The target is acetate kinase from Helicobacter pylori.

Target sequence: MEILVLNLGSSSIKFKLFDMKENKPLASGLAEKIGEEIGQLKIKSHLHHNDQELKEKLVIKDHASGLLMIRENLTKMGIIKDFNQIDAIGHRVVQGGINSMPQS

Starting minibinder sequence: ELLSEEDEEFAKYLKDKGLSQEDIVKALAKYFNVSVNEKGVLILYNGISFKLIIRLIKVIGKIPDDDASFTIAIISDEKGKEIFSN

Structure prediction before any mutation:
């Protein structure tokens, strides 16, 4: 079971992708200065054999564009196999695990 | 891309009603037919499309509040691995 947590601020998206079955973080990051002349995208891979990190300065027009950029880069970094992995199948609330994350 | 007329009208409704953060989150949950927990986290289950996630984020982005933040949890079940193995 995977959990993607998004925290949306007025000009930012913070995210954490976690594998609940193996109790491991997979990725985390931040899209900031959304809607500004130049923004920034930061992504860290938490895959156990490397510490890949992406830092890019770019225009992030809106929150939707920011999320699309996050998905695209998670795919390129090999963290998710295709863009549909985040659309994954779940059928109930996991309250305990989410409340213990330092994201909100 | 642009929001649908319906989603735009809903975003305007939220903007114009002067609702508390808690009430905005509840209205979002009802409109998009998703759950919300006691901490105000919007919970998205299996079968939620990426398009719905994008619609939700676009609506949230039209709510003008510099201090507001919204938390969304997207939860896959154990079958998620089976889907990605095809």
């Amino acid at each position: 079971m995977e959990i993607l947590v998004l925290n949306l601020g007025s000009s930012s998206i913070k995210f954490k992708l976690f594998d609940m079955k193996e109790n491991k973080p997979l990725a985390s990051g931040l899209a900031e200065k959304i809607g500004e002349e130049i923004g920034q995208l930061k992504i860290k891979s938490h895959l156990h054999h490397n510490d890949q990190e992406l830092k890019e300065k770019l225009v992030i027009k809106d929150h939707a564009s920011g999320l699309l950029m996050i998905r695209e880069n998670l795919t390129k970094m090999g963290i998710i196999k295709d863009f549909n992995q985040i659309d994954a199948i779940g059928h109930r609330v996991v309250q305990g695990g989410i409340n213990s994350m330092p994201q909100s | 891309e642009l929001l649908s007329e319906e989603d735009e009208e809903f975003a305007k409704y939220l903007k114009d009603k002067g609702l508390s953060q808690e009430d905005i989150v509840k209205a979002l949950a009802k409109y998009f037919n998703v759950s919300v927990n006691e901490k105000g986290v919007l919970i998205l289950y299996n079968g939620i499309s990426f398009k719905l996630i994008i619609r939700l984020i676009k609506v949230i982005g039209k709510i003008p509040d510099d201090d507001a933040s919204f938390t969304i949890a997207i939860i896959s079940d154990e079958k998620g691995k089976e889907i990605f193995s095809n």

All structures and outcomes here are computed predictions, plausible but not checked by measurement.

## Trial 1: Positions 61 and 82

With G to E at position 61 and E to Y at position 82, does the binder become less sticky toward the target?

No, it is predicted to become stickier, and this variant becomes the incumbent, the design to beat. In the binder's third helix, G61 only grazes target H63, whereas E61 packs against it and hydrogen-bonds to its side chain and backbone, despite the like charge of target D62 nearby. In the binder's tail loop, Y82 reaches target N84, where E82 had no stable partner. The binder also shifts, gaining tail contacts while its I54 leaves target L68, so neither replacement can take sole credit.

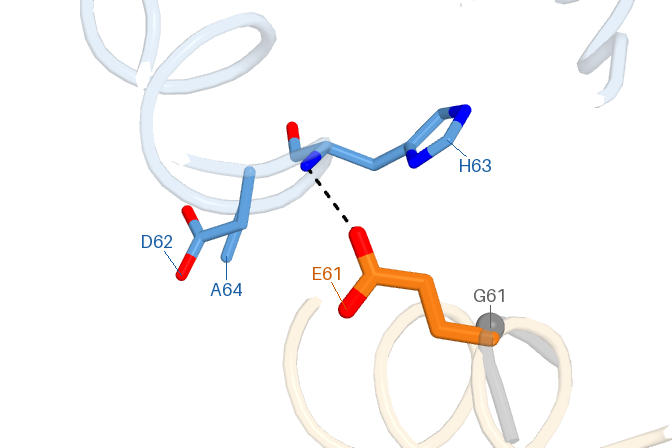
G to E at position 61 beside target D62, H63 and A64, with the old binder overlaid on the new pose, the old side chain gray, the new orange and target residues blue. Each close-up shows one of several predicted models, with close polar atoms joined by dashes; some don't hold up in repeat predictions, and the text doesn't count them.

## Trial 2: Positions 73 and 82

Do A to Q at position 73 and Y to L at position 82 leave binding unchanged?

Yes, predicted binding is about the same, and the incumbent stays. On the binder's third strand, Q73 rests against target I3 and V5, which alanine only brushes. L82 trades target N84 for E2 and L4, and binder K81 takes over from I83 against target E2. The tail seems to rearrange without net benefit.

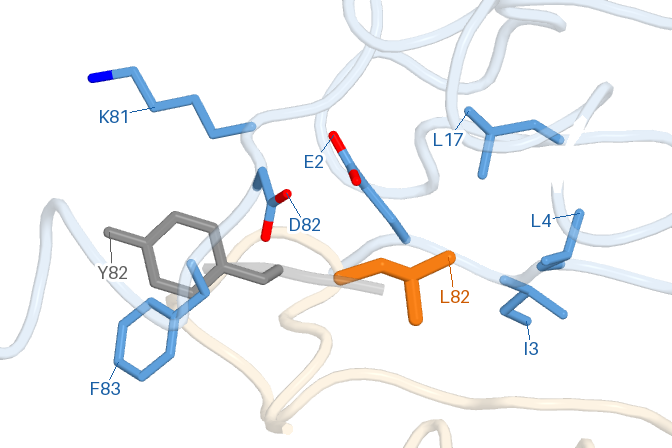
Y to L at position 82, with target E2, L4 and F83 among the surrounding residues.

## Trial 3: Positions 82, 83 and 86

Would Y to E at position 82, I to A at position 83 and N to Q at position 86 make a stronger or a weaker candidate?

Neither; it seems equivalent in the model, so the incumbent remains. Binder Y82's contact with target N84 disappears, as does I83's packing against target E2 and L4, and Q86 finds no lasting partner. The binder repositions at no evident cost, suggesting that these tail contacts contribute little at this stage.

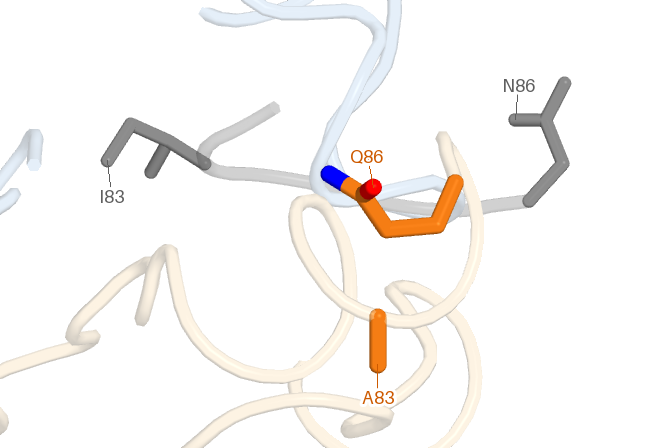
N to Q at position 86 and I to A at position 83, with the old binder overlaid on the new pose.

## Trial 4: Positions 74, 81 and 86

Might a variant with I to E at position 74, K to W at position 81 and N to T at position 86 bind more poorly?

Yes, far poorer binding is expected, and it is discarded. In the incumbent, I74 pairs backbone to backbone with target L4 and packs against it, while binder K81 and N86 only skim the target. The variant cannot be placed reliably, so its contacts are unknown. A charge beside a hydrophobic leucine is a plausible culprit, though not tested alone.

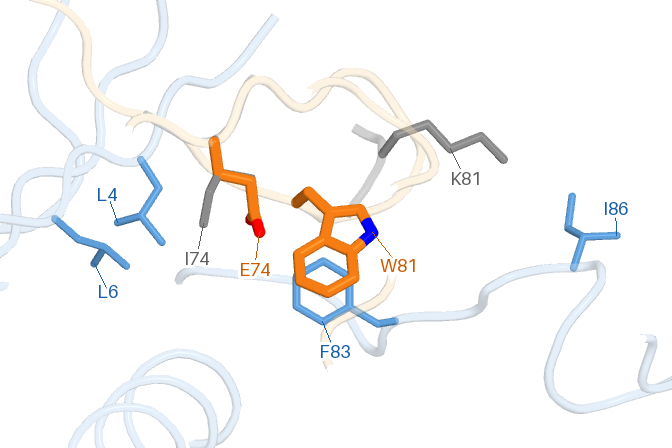
K to W at position 81 and I to E at position 74, overlaid on the earlier pose near target L4, L6, F83 and I86.

## Trial 5: Positions 54, 70 and 80

Is a variant with I to R at position 54, F to K at position 70 and G to Q at position 80 predicted to be the better binder?

No, it is predicted to be far worse, and the incumbent stays. Binder I54, on the helix, lies against target A64; F70, on the strand, pairs with the backbone of target L8; and G80 hardly reaches target K81. No dependable complex emerges for the variant. Turning two hydrophobic residues into charged ones may disrupt the interface or the binder's own fold.

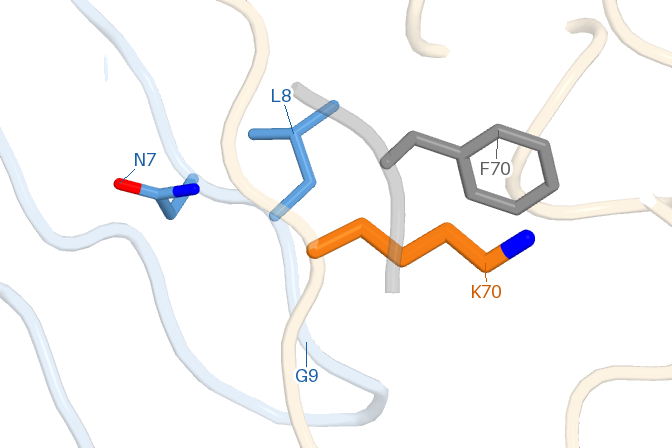
F to K at position 70, overlaid on the earlier pose beside target N7, L8 and G9.

## Trial 6: Position 64

Does P to R at position 64 do anything to binding at all?

Yes, it strengthens predicted binding and joins the incumbent. The proline in this binder loop has no consistent contact. Arginine hydrogen-bonds to the backbone of target L8 and G9 and lies along G9 and S10, while binder I83 gains target I3. A long hydrogen-bond donor probably suits the accessible backbone where the target's strand becomes a loop.

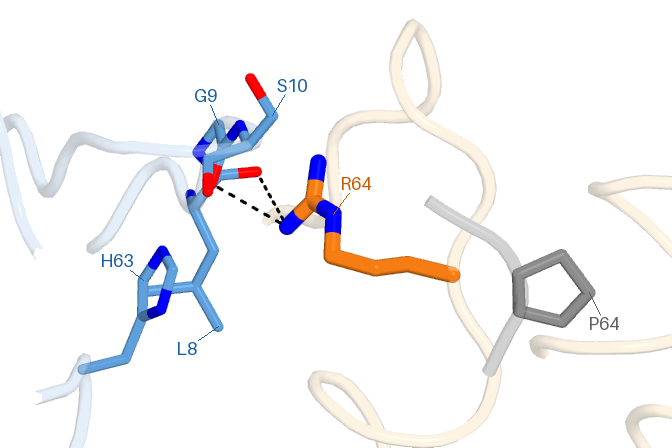
P to R at position 64, with target L8, G9, S10 and H63.

## Trial 7: Positions 58, 64 and 76

With K to Y at position 58, R to T at position 64 and S to F at position 76, does the binder become less sticky?

Yes, it is modelled as less sticky and is not kept. Y58 loses the lysine's contact with target A64. T64 still touches target G9 and S10 but lacks arginine's hydrogen bonds, and binder D66 loses its bond to target S10. F76 preserves backbone pairing with target E2, trading serine's extra hydrogen bond for packing against E2 and L4. The lost hydrogen bonds may outweigh that packing.

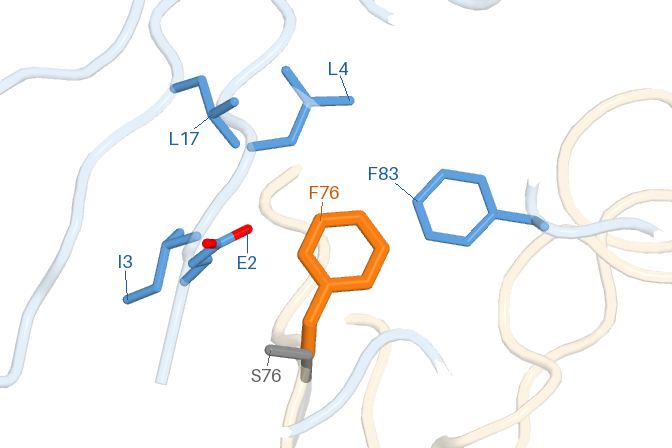
S to F at position 76 near target E2, L4 and F83, with the old binder overlaid on the new pose.

## Trial 8: Position 74

Does I to M at position 74 leave binding unchanged?

No, computed binding goes down, so isoleucine stays. Both residues pair with and pack against target L4, so the local contacts do not explain the drop, although binder D66 loses its hydrogen bond to target S10. Branched isoleucine may hold the strand in shape better than flexible methionine.

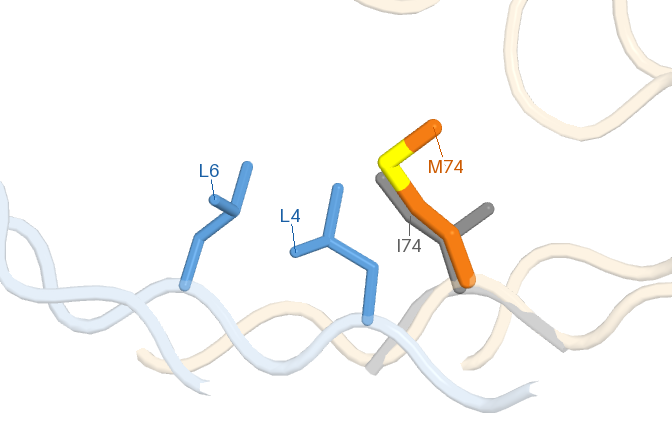
I to M at position 74, beside target L4 and L6.

## Trial 9: Position 57

Would I to Q at position 57 make a stronger or a weaker candidate for binding?

Much weaker, the prediction suggests, and I57 is retained. This helix residue nestles against target L8, H63 and L67. Glutamine keeps those neighbors and even hydrogen-bonds to H63, but the binder shifts, parting its K58 from target A64 and its I60 from target L8. A polar amide probably fits poorly between leucines, at a cost the new bond cannot repay.

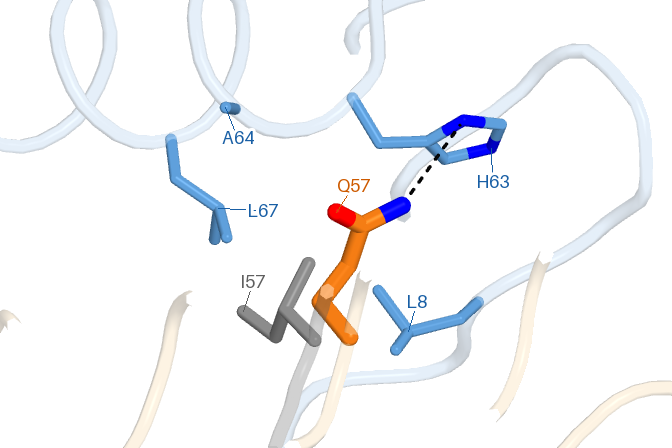
I to Q at position 57, among target L8, H63, A64 and L67.

## Trial 10: Positions 58, 76 and 85

Might K to E at position 58, S to R at position 76 and S to N at position 85 make for poorer binding?

No; better binding is expected, and all three enter the incumbent. R76 keeps the backbone pairing with target E2 and adds packing and a salt bridge to it. E58 touches target A64 as lysine did, and N85 just brushes target F83. Binder E61 loses its hydrogen bonds to target H63 but escapes the like charge of target D62, which binder E1 now approaches, and binder F84 gains target L67. The salt bridge is an appealing explanation, but is not isolated.

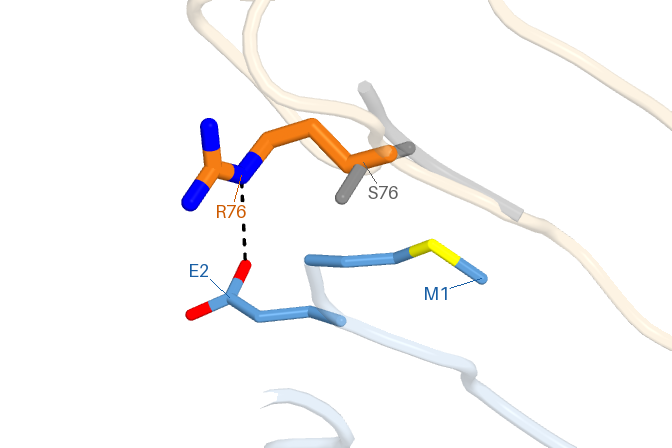
S to R at position 76, beside target M1 and E2.

## Trial 11: Positions 73 and 84

Is a variant with A to G at position 73 and F to H at position 84 predicted to be the better binder?

No, it is predicted to be much worse and is dropped. Binder F84 sits among target L4, L67, R71 and I80, whereas the more polar histidine holds none of these contacts. Position 73 touches the target only lightly before and after. Vacating a largely hydrophobic patch probably hurts, and glycine may also loosen the strand.

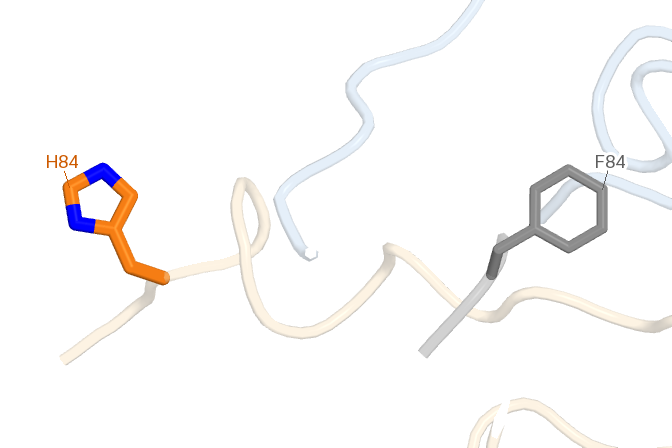
F to H at position 84, with the old binder overlaid on the new pose.

## Trial 12: Positions 72, 73 and 82

Do I to Y at position 72, A to K at position 73 and Y to L at position 82 do anything to binding?

Yes, they greatly weaken predicted binding, and the incumbent stands. Its I72 pairs with the backbone of target L6, A73 grazes the same strand, and Y82 now lies against target K81, D82 and F83. The variant has no trustworthy placement. Since L82 was tolerated in trial 2, suspicion falls on the bulk and charge added to the binder's strand.

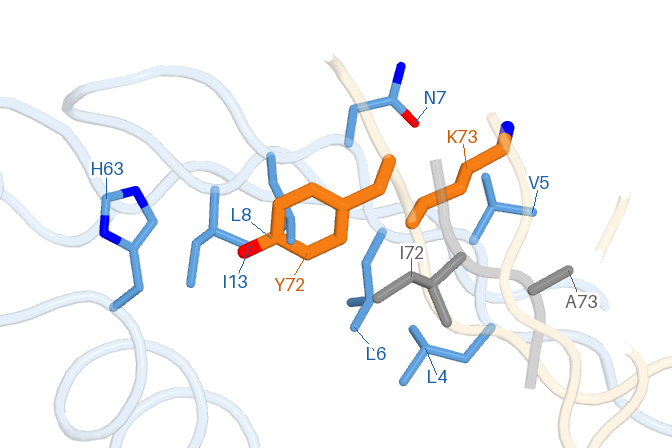
I to Y at position 72 and A to K at position 73, overlaid on the earlier pose along target L4 through L8.

## Trial 13: Positions 1 and 82

With E to F at position 1 and Y to V at position 82, does the binder become less sticky?

Yes, it is predicted to be less sticky, and neither replacement is kept. F1 touches target A64 but gives up the glutamate's salt bridge to target K61. The smaller V82 retains target F83 but not K81 or D82, and binder F84 slips off target L67. Either replacement could be responsible.

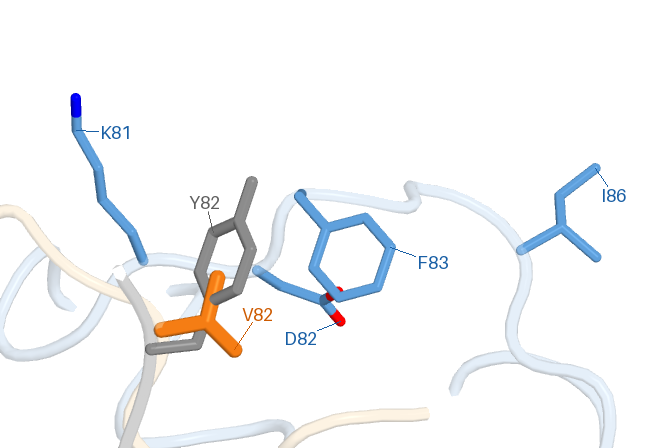
Y to V at position 82, near target K81, D82, F83 and I86.

## Trial 14: Position 50

Does F to G at position 50 leave binding unchanged?

No, modelled binding goes down, so F50 stays. Its ring extends from the binder's helix across target L67, L68 and R71, and glycine leaves that surface unengaged. Binder R76 and Y82 also lose some packing. The missing hydrophobic cover is the likely cause, perhaps compounded by a less stable helix.

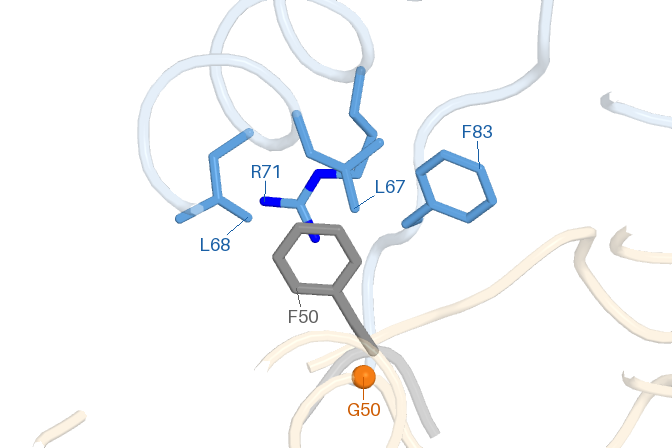
F to G at position 50, facing target L67, L68, R71 and F83.

## Trial 15: Positions 50 and 79

Would F to L at position 50 and K to M at position 79 make a stronger or a weaker candidate?

Weaker, by the prediction, so the incumbent remains. L50 reaches target L68 but misses L67 and R71, and the binder moves. Loop position 79 has no lasting contact in either form. Together with trial 14, this suggests that position 50 needs the ring's breadth as well as its hydrophobicity.

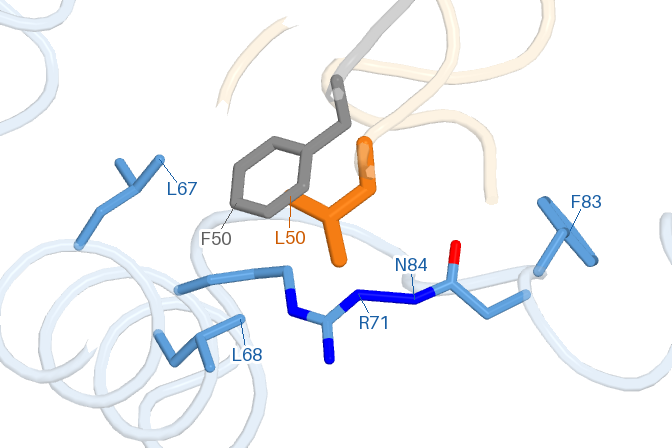
F to L at position 50, with target L67, L68, R71, F83 and N84.

## Trial 16: Positions 75, 76 and 82

Might a variant with I to P at position 75, R to S at position 76 and Y to E at position 82 bind more poorly?

Yes, poorer binding is expected, and it is set aside. P75 loses isoleucine's packing against target M1 and I3, and proline generally suits strands badly. S76 still hydrogen-bonds to the backbone of target E2 but forfeits the salt bridge. E82 forms a salt bridge with target K81 while leaving D82 and F83, apparently too little compensation.

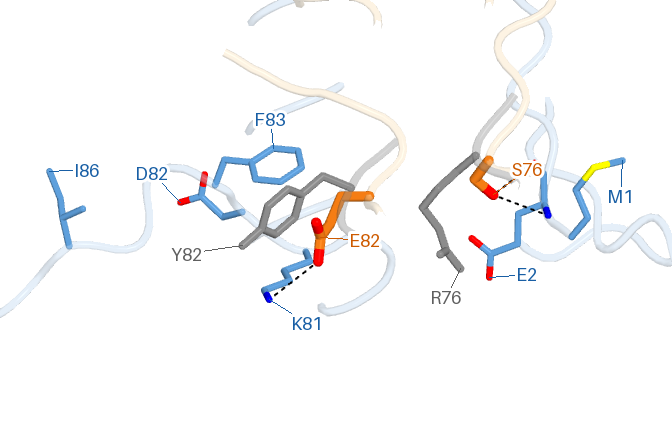
Y to E at position 82 and R to S at position 76, with target residues including E2, K81 and F83.

## Trial 17: Positions 54, 82 and 86

Is a variant with I to A at position 54, Y to S at position 82 and N to Y at position 86 predicted to be the better binder?

No, it is predicted to be far worse and is rejected. Binder A54 scarcely reaches target A64, S82 lets go of target K81 through F83, and Y86 loses target F83. Binder I53 gains target L67, but I57 leaves it and F50 leaves target R71. Loosening helix and tail together may explain the large drop.

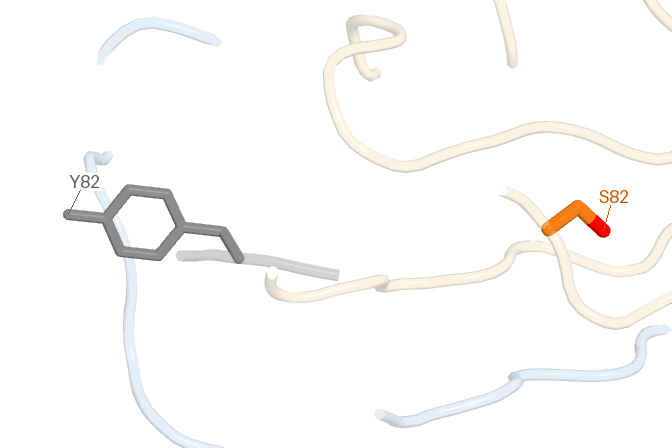
Y to S at position 82, with the old binder overlaid on the new pose.

## What this target wants

The best design carries the replacements from trials 1, 6 and 10. It is predicted to bind far better than the start, with a confidently modelled interface.

Final sequence: ELLSEEDEEFAKYLKDKGLSQEDIVKALAKYFNVSVNEKGVLILYNGISFKLIIRLIEVIEKIRDDDASFTIAIIRDEKGKYIFNN

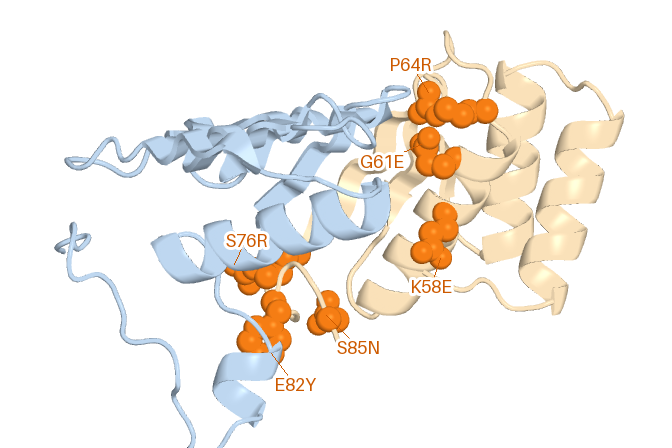
The final complex, with the target pale blue, the binder pale orange and side chains that differ from the start as orange spheres.

The predictions favor a binder strand whose positions 70, 72, 74 and 76 pair with the backbone of target L8, L6, L4 and E2, with isoleucine preferred to methionine at 74. Alongside it, they favor hydrophobic cover for the target helix from H63 to R71: a broad ring at binder position 50, isoleucine at 57, and probably I54 and F84.

At the edges, they favor arginine at binder position 64 to reach the target's backbone. R76, opposite target E2, looks useful too, though it, E58, E61, Y82 and N85 improve the design only as parts of groups.

They argue against shrinking the hydrophobic anchors or making them polar and, less certainly, against charge, glycine or proline within binder positions 70 to 75. An added hydrogen bond or salt bridge is not predicted to make up for disturbing that core.